# Tuning a minibinder against a DUF4355 domain-containing protein

The target is a DUF4355 domain-containing protein from *Pediococcus pentosaceus*, and the sequence used here may represent just one domain of it. The binding site is mostly helical, with aromatic and aliphatic side chains bordered by glutamates and lysines.

Target sequence: MILKRELKQKEQEWLEKGEKRASMNASEKAQADLEEQRQALKEQQDRLQEKLDEADRKDALAATKTVLTDKHIPAEFAEFISDVKEDVRNNNLDKFTNLFNKAVQEAVEKKVTGNQSPQNGGQFTTITKFGQLKLNQPLILYWNKF

Starting binder, 73 residues: SRERARRKFERAEALMEKAPNGDQQVELLAEFVPDLGPEGEVPPFSPEMRRAFRQMTPAQLMIFLRVYAELRQ

The two are predicted to dock like this:
Amino acid sequence: MILKRELKQKEQEWLEKGEKRASMNASEKAQADLEEQRQALKEQQDRLQEKLDEADRKDALAATKTVLTDKHIPAEFAEFISDVKEDVRNNNLDKFTNLFNKAVQEAVEKKVTGNQSPQNGGQFTTITKFGQLKLNQPLILYWNKF
Amino acid sequence: SRERARRKFERAEALMEKAPNGDQQVELLAEFVPDLGPEGEVPPFSPEMRRAFRQMTPAQLMIFLRVYAELRQ
């Protein structure tokens, strides 16, 4: 139930609006109506632009995930690679891909050489697994072994 | 400075291997990401990225840190 005071305030506001419009001449009313229509159009344009920007971001993210998947790189990294500008996105992808491949290869080499120093027992199996990296296997297979 | 960066990565690796679970690994990752980037604001990891980091091993997380540090240079 609306409070009696609040209803009376709403009635007062409506009366004041009616008095303002009643005192305006026809030219002033037409001008006010045009400004209201212009503002409404502006707001609709802003909402449409927001939807277009969101669609562009989603498209860029999807394109980034597709390239990463094709290169056998975890698609979860797409979020900090993606950019709505295709030239920036492609540069980020090239740079990230090279850095990722280098980092994975260095991690494999560290396990083969540094962690595989001569010890009695059991280490040949690990060397065999990473030694196959040079056989053109996808880097995702080595990533999953870490 | 090159030696300083090496010590930072060695410390990060030791802490990641000692973390008791994936939630602690994500917290450690968030601490080291500000050290490698501009001061003041940590980029929030999305829920999708946090789930992925939580399931990564310490070795996988160290690969990410090395890539991120070089990407920011």

The binder meets the site mainly through helices 3 and 4 and the adjoining loops. Each step makes one change to the parent, meaning the best design so far. All structures and binding effects here come from computation, not measurement.

## 1. Tyrosine in place of Glu48

Glu48, in the binder's helix 3, forms a salt bridge with target Lys65. With tyrosine there, the predicted grip on the target is no tighter or looser than before. The salt bridge is gone and the ring rests against target Glu76, so one contact may simply compensate for the other. The parent is kept.

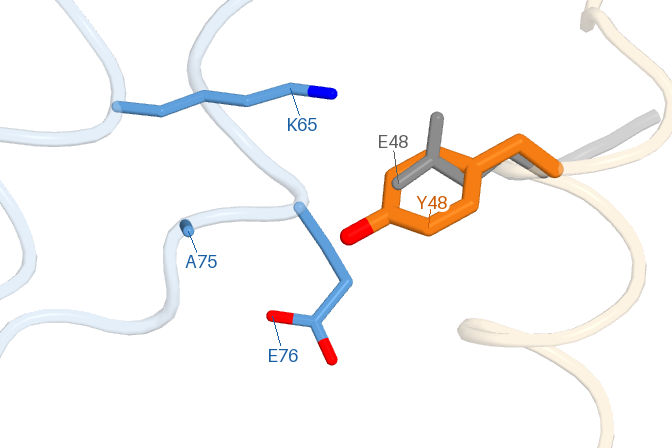
Tyrosine (new side chain, orange) in place of Glu48 (old side chain, gray), with target Lys65, Ala75 and Glu76 in blue. Here and below, any dashes link polar atoms that lie close in one sampled model; the text counts only contacts that most of the models share.

## 2. Tyrosine in place of Ala52

Ala52, one turn further along binder helix 3, touches only target Glu76. The computed effect of tyrosine on binding is favorable. Its ring lies against target Pro74, Glu76 and Phe77, and it hydrogen-bonds to target Trp143. Binder Met49 also gains contact with target Phe77. Tyrosine probably fills space that alanine's methyl group leaves empty, while supplying a polar tip. This variant becomes the parent.

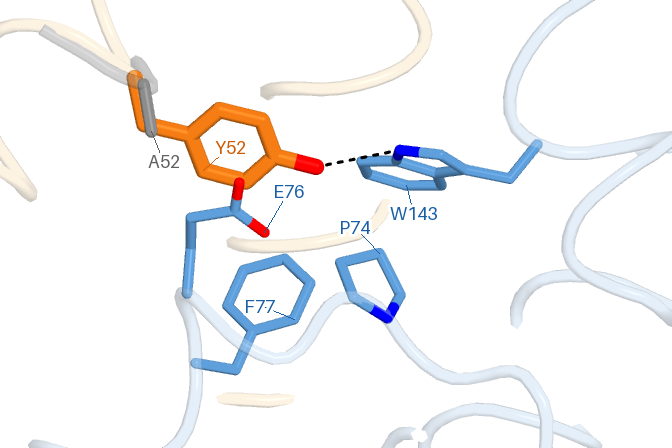
Tyrosine in place of Ala52, with target Pro74, Glu76, Phe77 and Trp143.

## 3. Serine in place of Thr57

Thr57, in the binder loop between helices 3 and 4, leans on target Phe146 and hydrogen-bonds to its backbone. In silico, the serine variant's affinity is on par with the parent's. Serine keeps the hydrogen bond and loses the packing, while binder Gln60 picks up contact with Phe146. Threonine's extra methyl group seems dispensable. The parent stays.

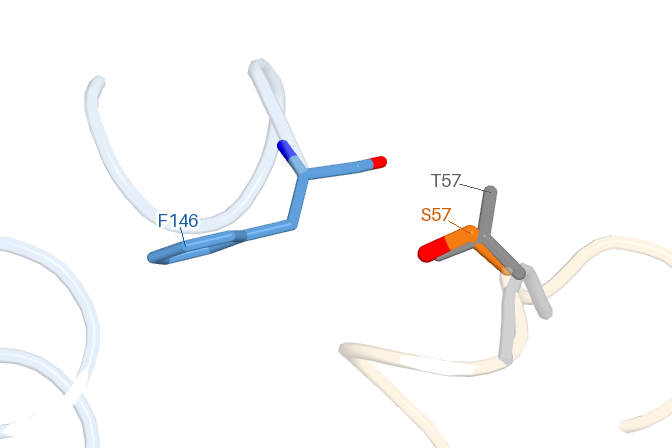
Serine in place of Thr57, beside target Phe146.

## 4. Arginine in place of Tyr52

Binder Tyr52 contacts target Pro74, Glu76 and Phe77 and hydrogen-bonds to Trp143. Put simply, arginine is predicted to make this binder stick less tightly. It retains only the Glu76 contact, and binder Met49 loses target Phe77. A positive charge near a glutamate might look attractive, but a flexible, charged chain is probably a poor substitute for a flat ring on this largely nonpolar patch. Tyrosine is retained.

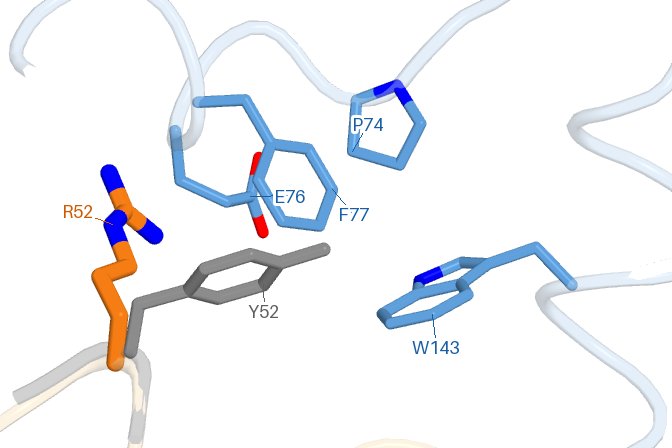
Arginine in place of Tyr52, with target Pro74, Glu76, Phe77 and Trp143.

## 5. Lysine in place of Pro44

Pro44 lies in the binder loop before helix 3 and has no steady contact with the target. The lysine variant's modelled grip is about the same as before. Lysine only grazes target Glu79, so there is apparently little to gain or lose here in this pose. The parent is unchanged.

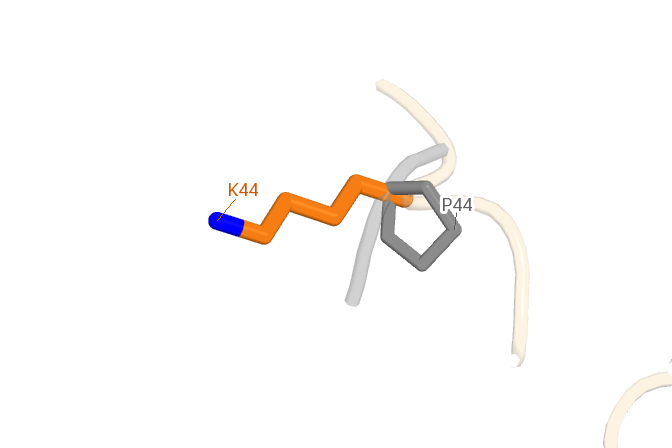
Lysine in place of Pro44, with no target residue close enough to be drawn.

## 6. Tryptophan in place of Ile63

Ile63, in binder helix 4, sits against target Ala107, Trp143 and Phe146. Tryptophan's predicted effect on binding is unfavorable. The large ring reaches target Phe77, Phe96, Leu99, Phe100 and Ala103 and keeps Trp143, but gives up Ala107 and Phe146. Elsewhere, binder Met56 loses target Phe77 and binder Ala59 loses target Phe146. The added bulk probably disturbs its neighbors' fit, so touching more of the target need not help. Isoleucine stays.

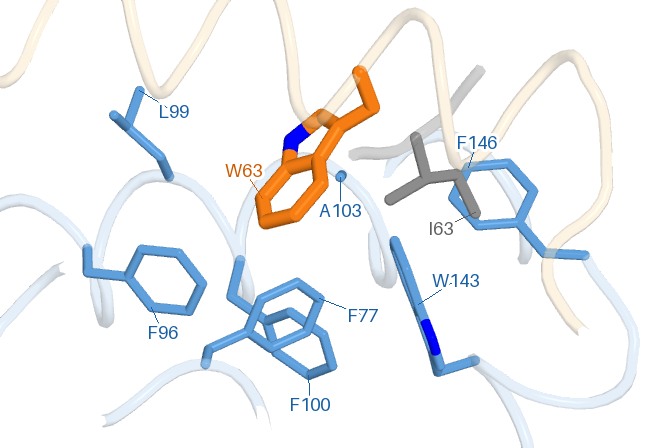
Tryptophan in place of Ile63, with target Phe77, Phe96, Leu99, Phe100, Ala103, Trp143 and Phe146.

## 7. Asparagine in place of Phe45

Phe45, in the binder loop before helix 3, rests on target Phe80. In silico, the asparagine variant's affinity improves over the parent's. Residue 45 now makes a backbone hydrogen bond to target Glu79. Binder Val33 gains target Phe80, and binder Pro44 settles against both Glu79 and Phe80. In exchange, binder Met49 loses target Glu76 and Phe77, and binder Ala59 loses target Phe146.

Because the new bond uses the backbone, the benefit may come from the loop reseating once the bulky ring is gone, more than from asparagine's own amide. This variant, carrying Asn45 and Tyr52, becomes the parent.

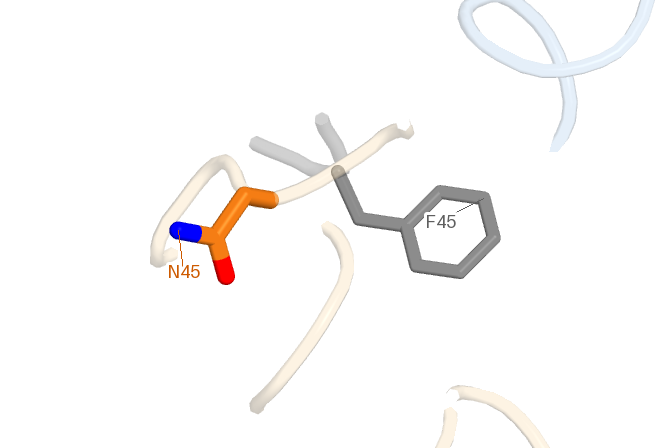
Asparagine in place of Phe45, with the old binder laid onto the new pose and no target residue close enough to be drawn.

## 8. Serine in place of Thr57, alongside Asn45

In the new parent, binder Thr57 still touches target Phe146 and hydrogen-bonds to its backbone. Serine is expected to leave the binder sticking just as before. Again the hydrogen bond survives and the packing does not, which suggests that the methyl group adds little in either background. The parent keeps threonine.

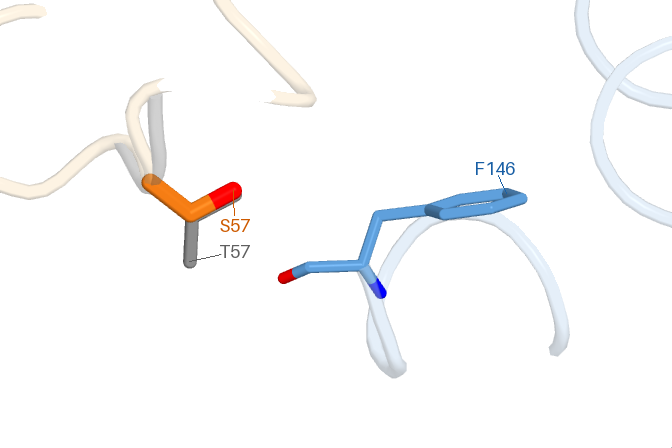
Serine in place of Thr57 in the Asn45 parent, beside target Phe146.

## 9. Lysine in place of Pro44, alongside Asn45

Binder Pro44 now lies against target Glu79 and Phe80. The lysine variant's predicted grip is looser than the parent's. Lysine merely brushes Glu79, and in helix 4, binder Phe64 and Val67 lose target Phe96 and Phe100, respectively. The change that was neutral in step 5 is probably costly now because proline has contacts to lose, and its rigid ring may also steady the loop. Proline stays.

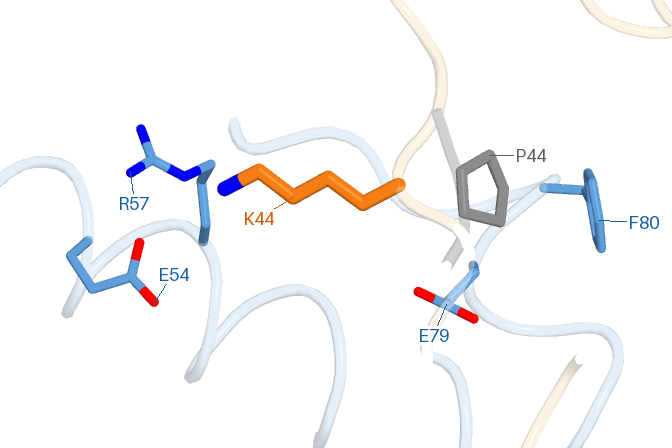
Lysine in place of Pro44, with target Glu54, Arg57, Glu79 and Phe80.

## 10. Phenylalanine in place of Gln60

Gln60, in binder helix 4, contacts target Trp143 and Phe146 and hydrogen-bonds to the Trp143 backbone. The computed effect of phenylalanine on binding is strongly unfavorable. The variant has no reliable pose, so its contacts cannot be read. Despite the aromatic neighbors, this position likely needs a polar group, since phenylalanine cannot replace the amide's hydrogen bond and may be too bulky as well. The parent stands.

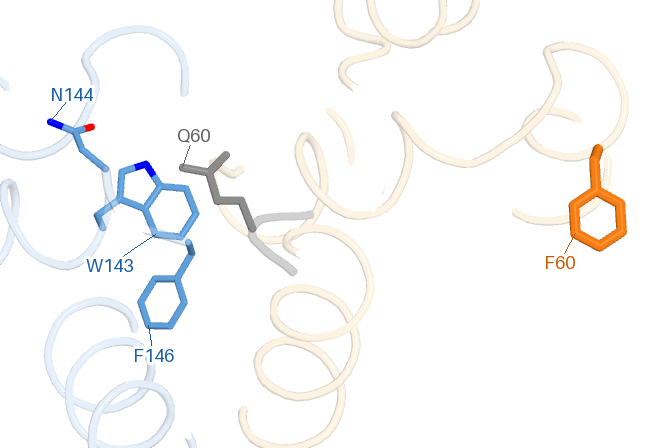
Phenylalanine in place of Gln60, laid onto the parent's pose, with target Trp143, Asn144 and Phe146.

## 11. Lysine in place of Tyr68

Tyr68, further along binder helix 4, presses against target Phe80. In silico, the lysine variant's affinity falls far below the parent's, and no trustworthy arrangement of the complex emerges. A plausible reason is that lysine removes an aromatic partner from Phe80 and brings a charge into a nonpolar cluster. Tyrosine is kept.

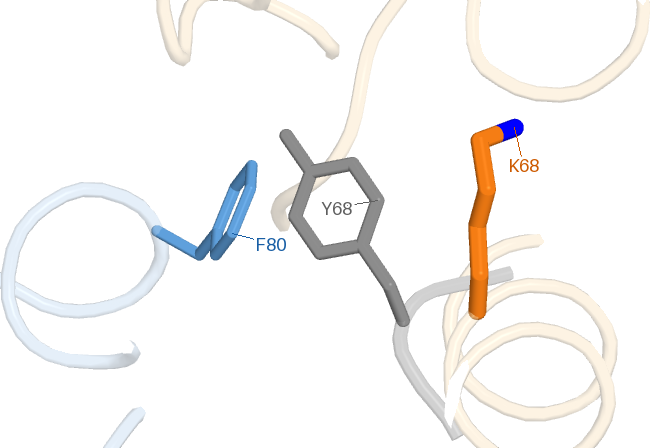
Lysine in place of Tyr68, beside target Phe80.

## 12. Tyrosine in place of Met56

Met56, in the binder loop after helix 3, nestles against target Phe77 and Trp143. Tyrosine is predicted to make the binder stick much less tightly, and the variant's position on the target is uncertain. Methionine can bend to fit between aromatic rings, whereas a rigid tyrosine may crowd a patch that binder Tyr52 already occupies. Methionine remains.

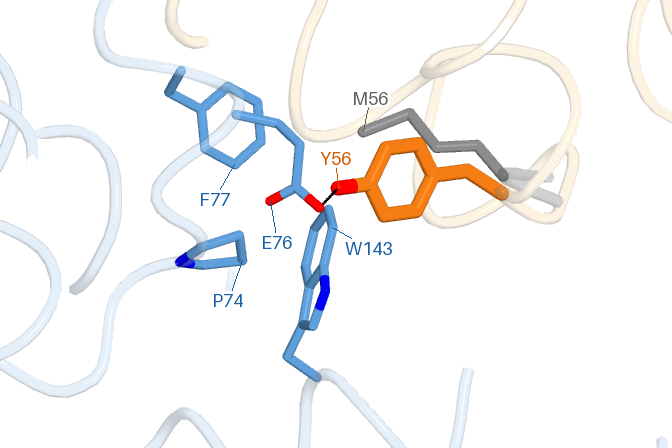
Tyrosine in place of Met56, with target Pro74, Glu76, Phe77 and Trp143.

## 13. Phenylalanine in place of Tyr52

This change removes only the hydroxyl from binder Tyr52, which contacts target Pro74, Glu76 and Phe77 and hydrogen-bonds to Trp143. The modelled grip is looser than before. The ring keeps its packing, but the hydrogen bond disappears. Binder Phe53, Phe64 and Val67 lose target Phe77, Phe96 and Phe100, respectively, although binder Ala59 regains target Phe146. The hydroxyl therefore appears to contribute, perhaps by fixing how the binder sits. The parent is retained.

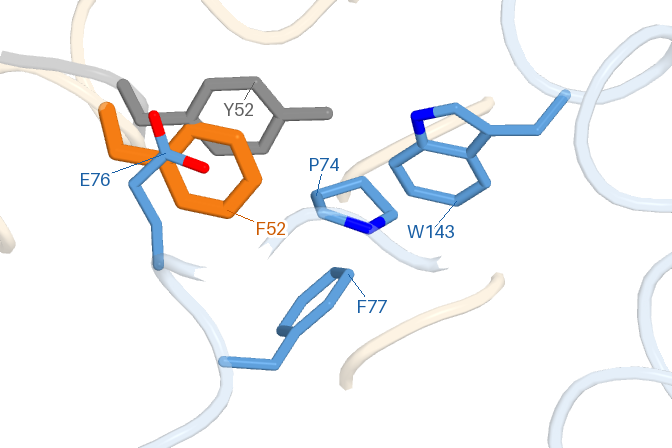
Phenylalanine in place of Tyr52, with target Pro74, Glu76, Phe77 and Trp143.

## 14. Lysine in place of Glu48

In this parent, binder Glu48 only skims target Lys65 and Glu76. Lysine's predicted effect on binding is strongly unfavorable. The new side chain just reaches target Glu79, and the interface shifts. Binder Ala59, Ile63 and Leu71 gain target Phe146, Ala103 and Leu99, respectively, while binder Val33, Phe53 and Phe64 lose target Phe80, Phe77 and Phe96.

Uncharged tyrosine was tolerated here in step 1, albeit in a different parent, so the trouble may be a positive charge near target Lys65. Such light contacts do not fully explain so large an effect. Glutamate stays.

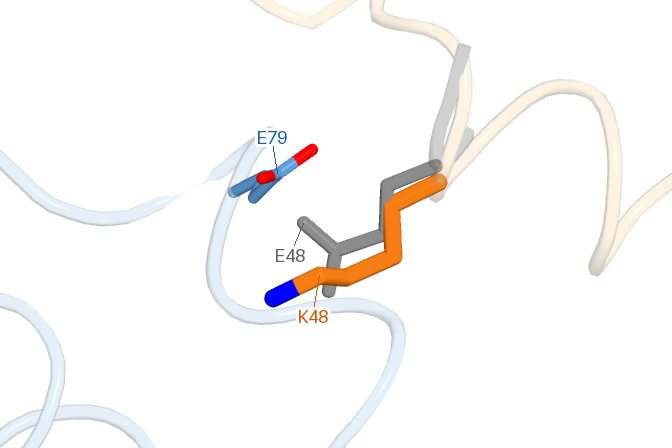
Lysine in place of Glu48, with the old binder laid onto the new pose and target Glu79 shown.

## 15. Serine in place of Ile63

Binder Ile63 now rests against target Trp143 and Phe146. In silico, the serine variant's affinity declines sharply relative to the parent's, with no dependable pose to inspect. Small, polar serine probably leaves a gap beside those rings. Together with tryptophan in step 6, this suggests a need for a medium-sized hydrophobic side chain. Isoleucine is kept.

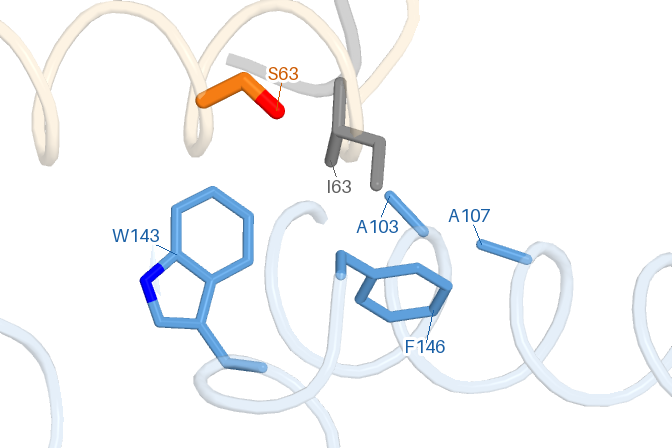
Serine in place of Ile63, laid onto the parent's pose, with target Ala103, Ala107, Trp143 and Phe146.

## 16. Leucine in place of Glu70

Glu70, near the end of binder helix 4, lies against target Leu99. Leucine is expected to make the binder stick far less tightly. It still touches Leu99, and binder Ala59 gains target Phe146, but binder Val33 and Phe64 lose target Phe80 and Phe96. Pairing two leucines looks chemically sensible, and the local contacts do not explain the result. The parent is unchanged.

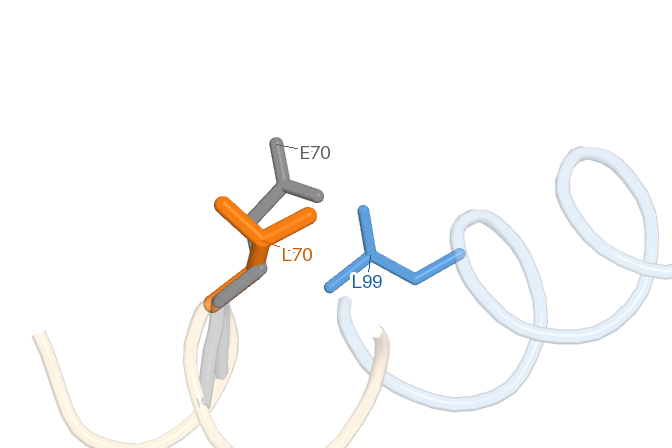
Leucine in place of Glu70, beside target Leu99.

## 17. Alanine in place of Tyr52

Restoring the original alanine removes the binder ring that contacts target Pro74, Glu76 and Phe77, along with its hydrogen bond to Trp143. The predicted grip is much looser than the parent's. Alanine touches only Glu76, and binder Val33, Phe53 and Phe64 lose target Phe80, Phe77 and Phe96, respectively. The drop is larger than with phenylalanine, suggesting that the ring matters in addition to the hydroxyl. Tyrosine stays.

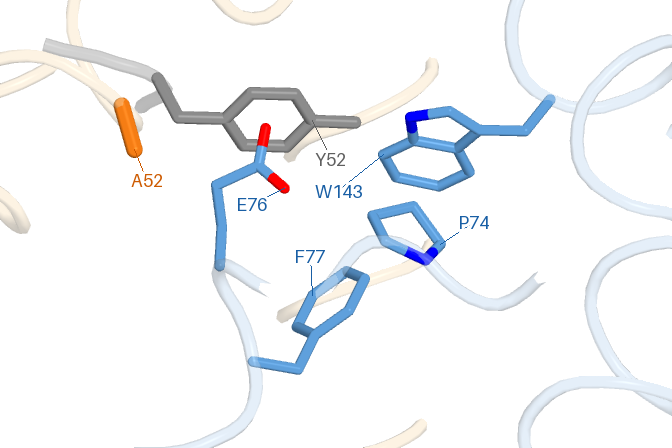
Alanine in place of Tyr52, with target Pro74, Glu76, Phe77 and Trp143.

## 18. Leucine in place of Tyr52

Here an aliphatic side chain replaces binder Tyr52 at the same patch of target Pro74, Glu76, Phe77 and Trp143. The computed effect on binding is strongly unfavorable. Like alanine, leucine touches only Glu76, and the same contacts are lost elsewhere. Hydrophobicity alone seems insufficient without tyrosine's flat shape and reach. The parent is kept.

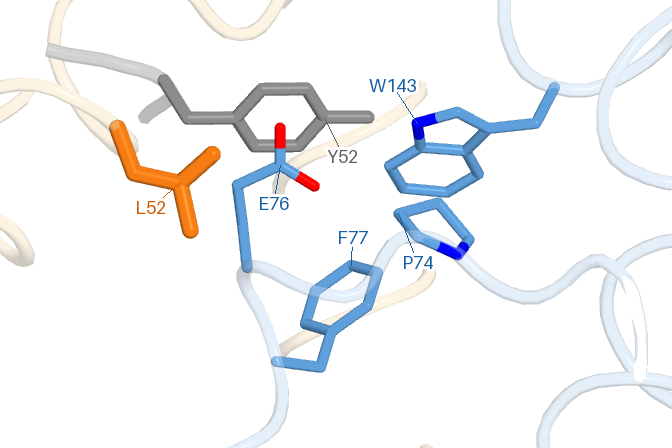
Leucine in place of Tyr52, with target Pro74, Glu76, Phe77 and Trp143.

## The resulting design

The best design overall is the one from step 7, with tyrosine in place of Ala52 and asparagine in place of Phe45. Its interface is modelled with confidence, and it is predicted to bind far better than the starting binder.

Final binder: SRERARRKFERAEALMEKAPNGDQQVELLAEFVPDLGPEGEVPPNSPEMRRYFRQMTPAQLMIFLRVYAELRQ

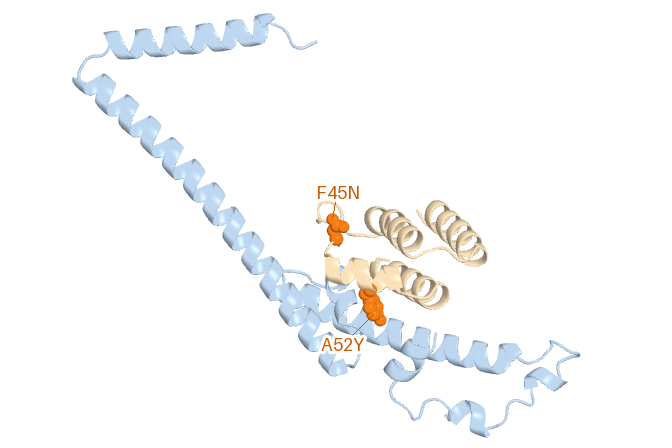
The whole final complex, with the target pale blue, the binder pale orange and the side chains that differ from the start as orange spheres.

## What this target wants from a binder

The predictions favor close nonpolar packing, secured by well-placed hydrogen bonds. Around target Pro74, Phe77 and Trp143, they favor tyrosine at binder position 52, apparently for both its ring and its hydroxyl, and flexible methionine at 56. Beside target Trp143 and Phe146, they favor a medium-sized hydrophobic residue at binder position 63 and a hydrogen-bonding glutamine at 60. Either threonine or serine serves at 57.

At target Glu79 and Phe80, the favored binder has Pro44 and Asn45 in a close-fitting loop, with aromatic Tyr68 against Phe80. Binder Phe53, Phe64, Val67 and Leu71 extend the nonpolar surface over target Phe77, Phe80, Phe96, Leu99 and Phe100, though these binder positions were not varied.

The predictions argue against large rings at binder positions 56, 60 and 63, serine at 63, and arginine, alanine, leucine or even phenylalanine at 52. They also disfavor leucine in place of Glu70, lysine at 48 or 68, and lysine at 44 once that loop lies against the target.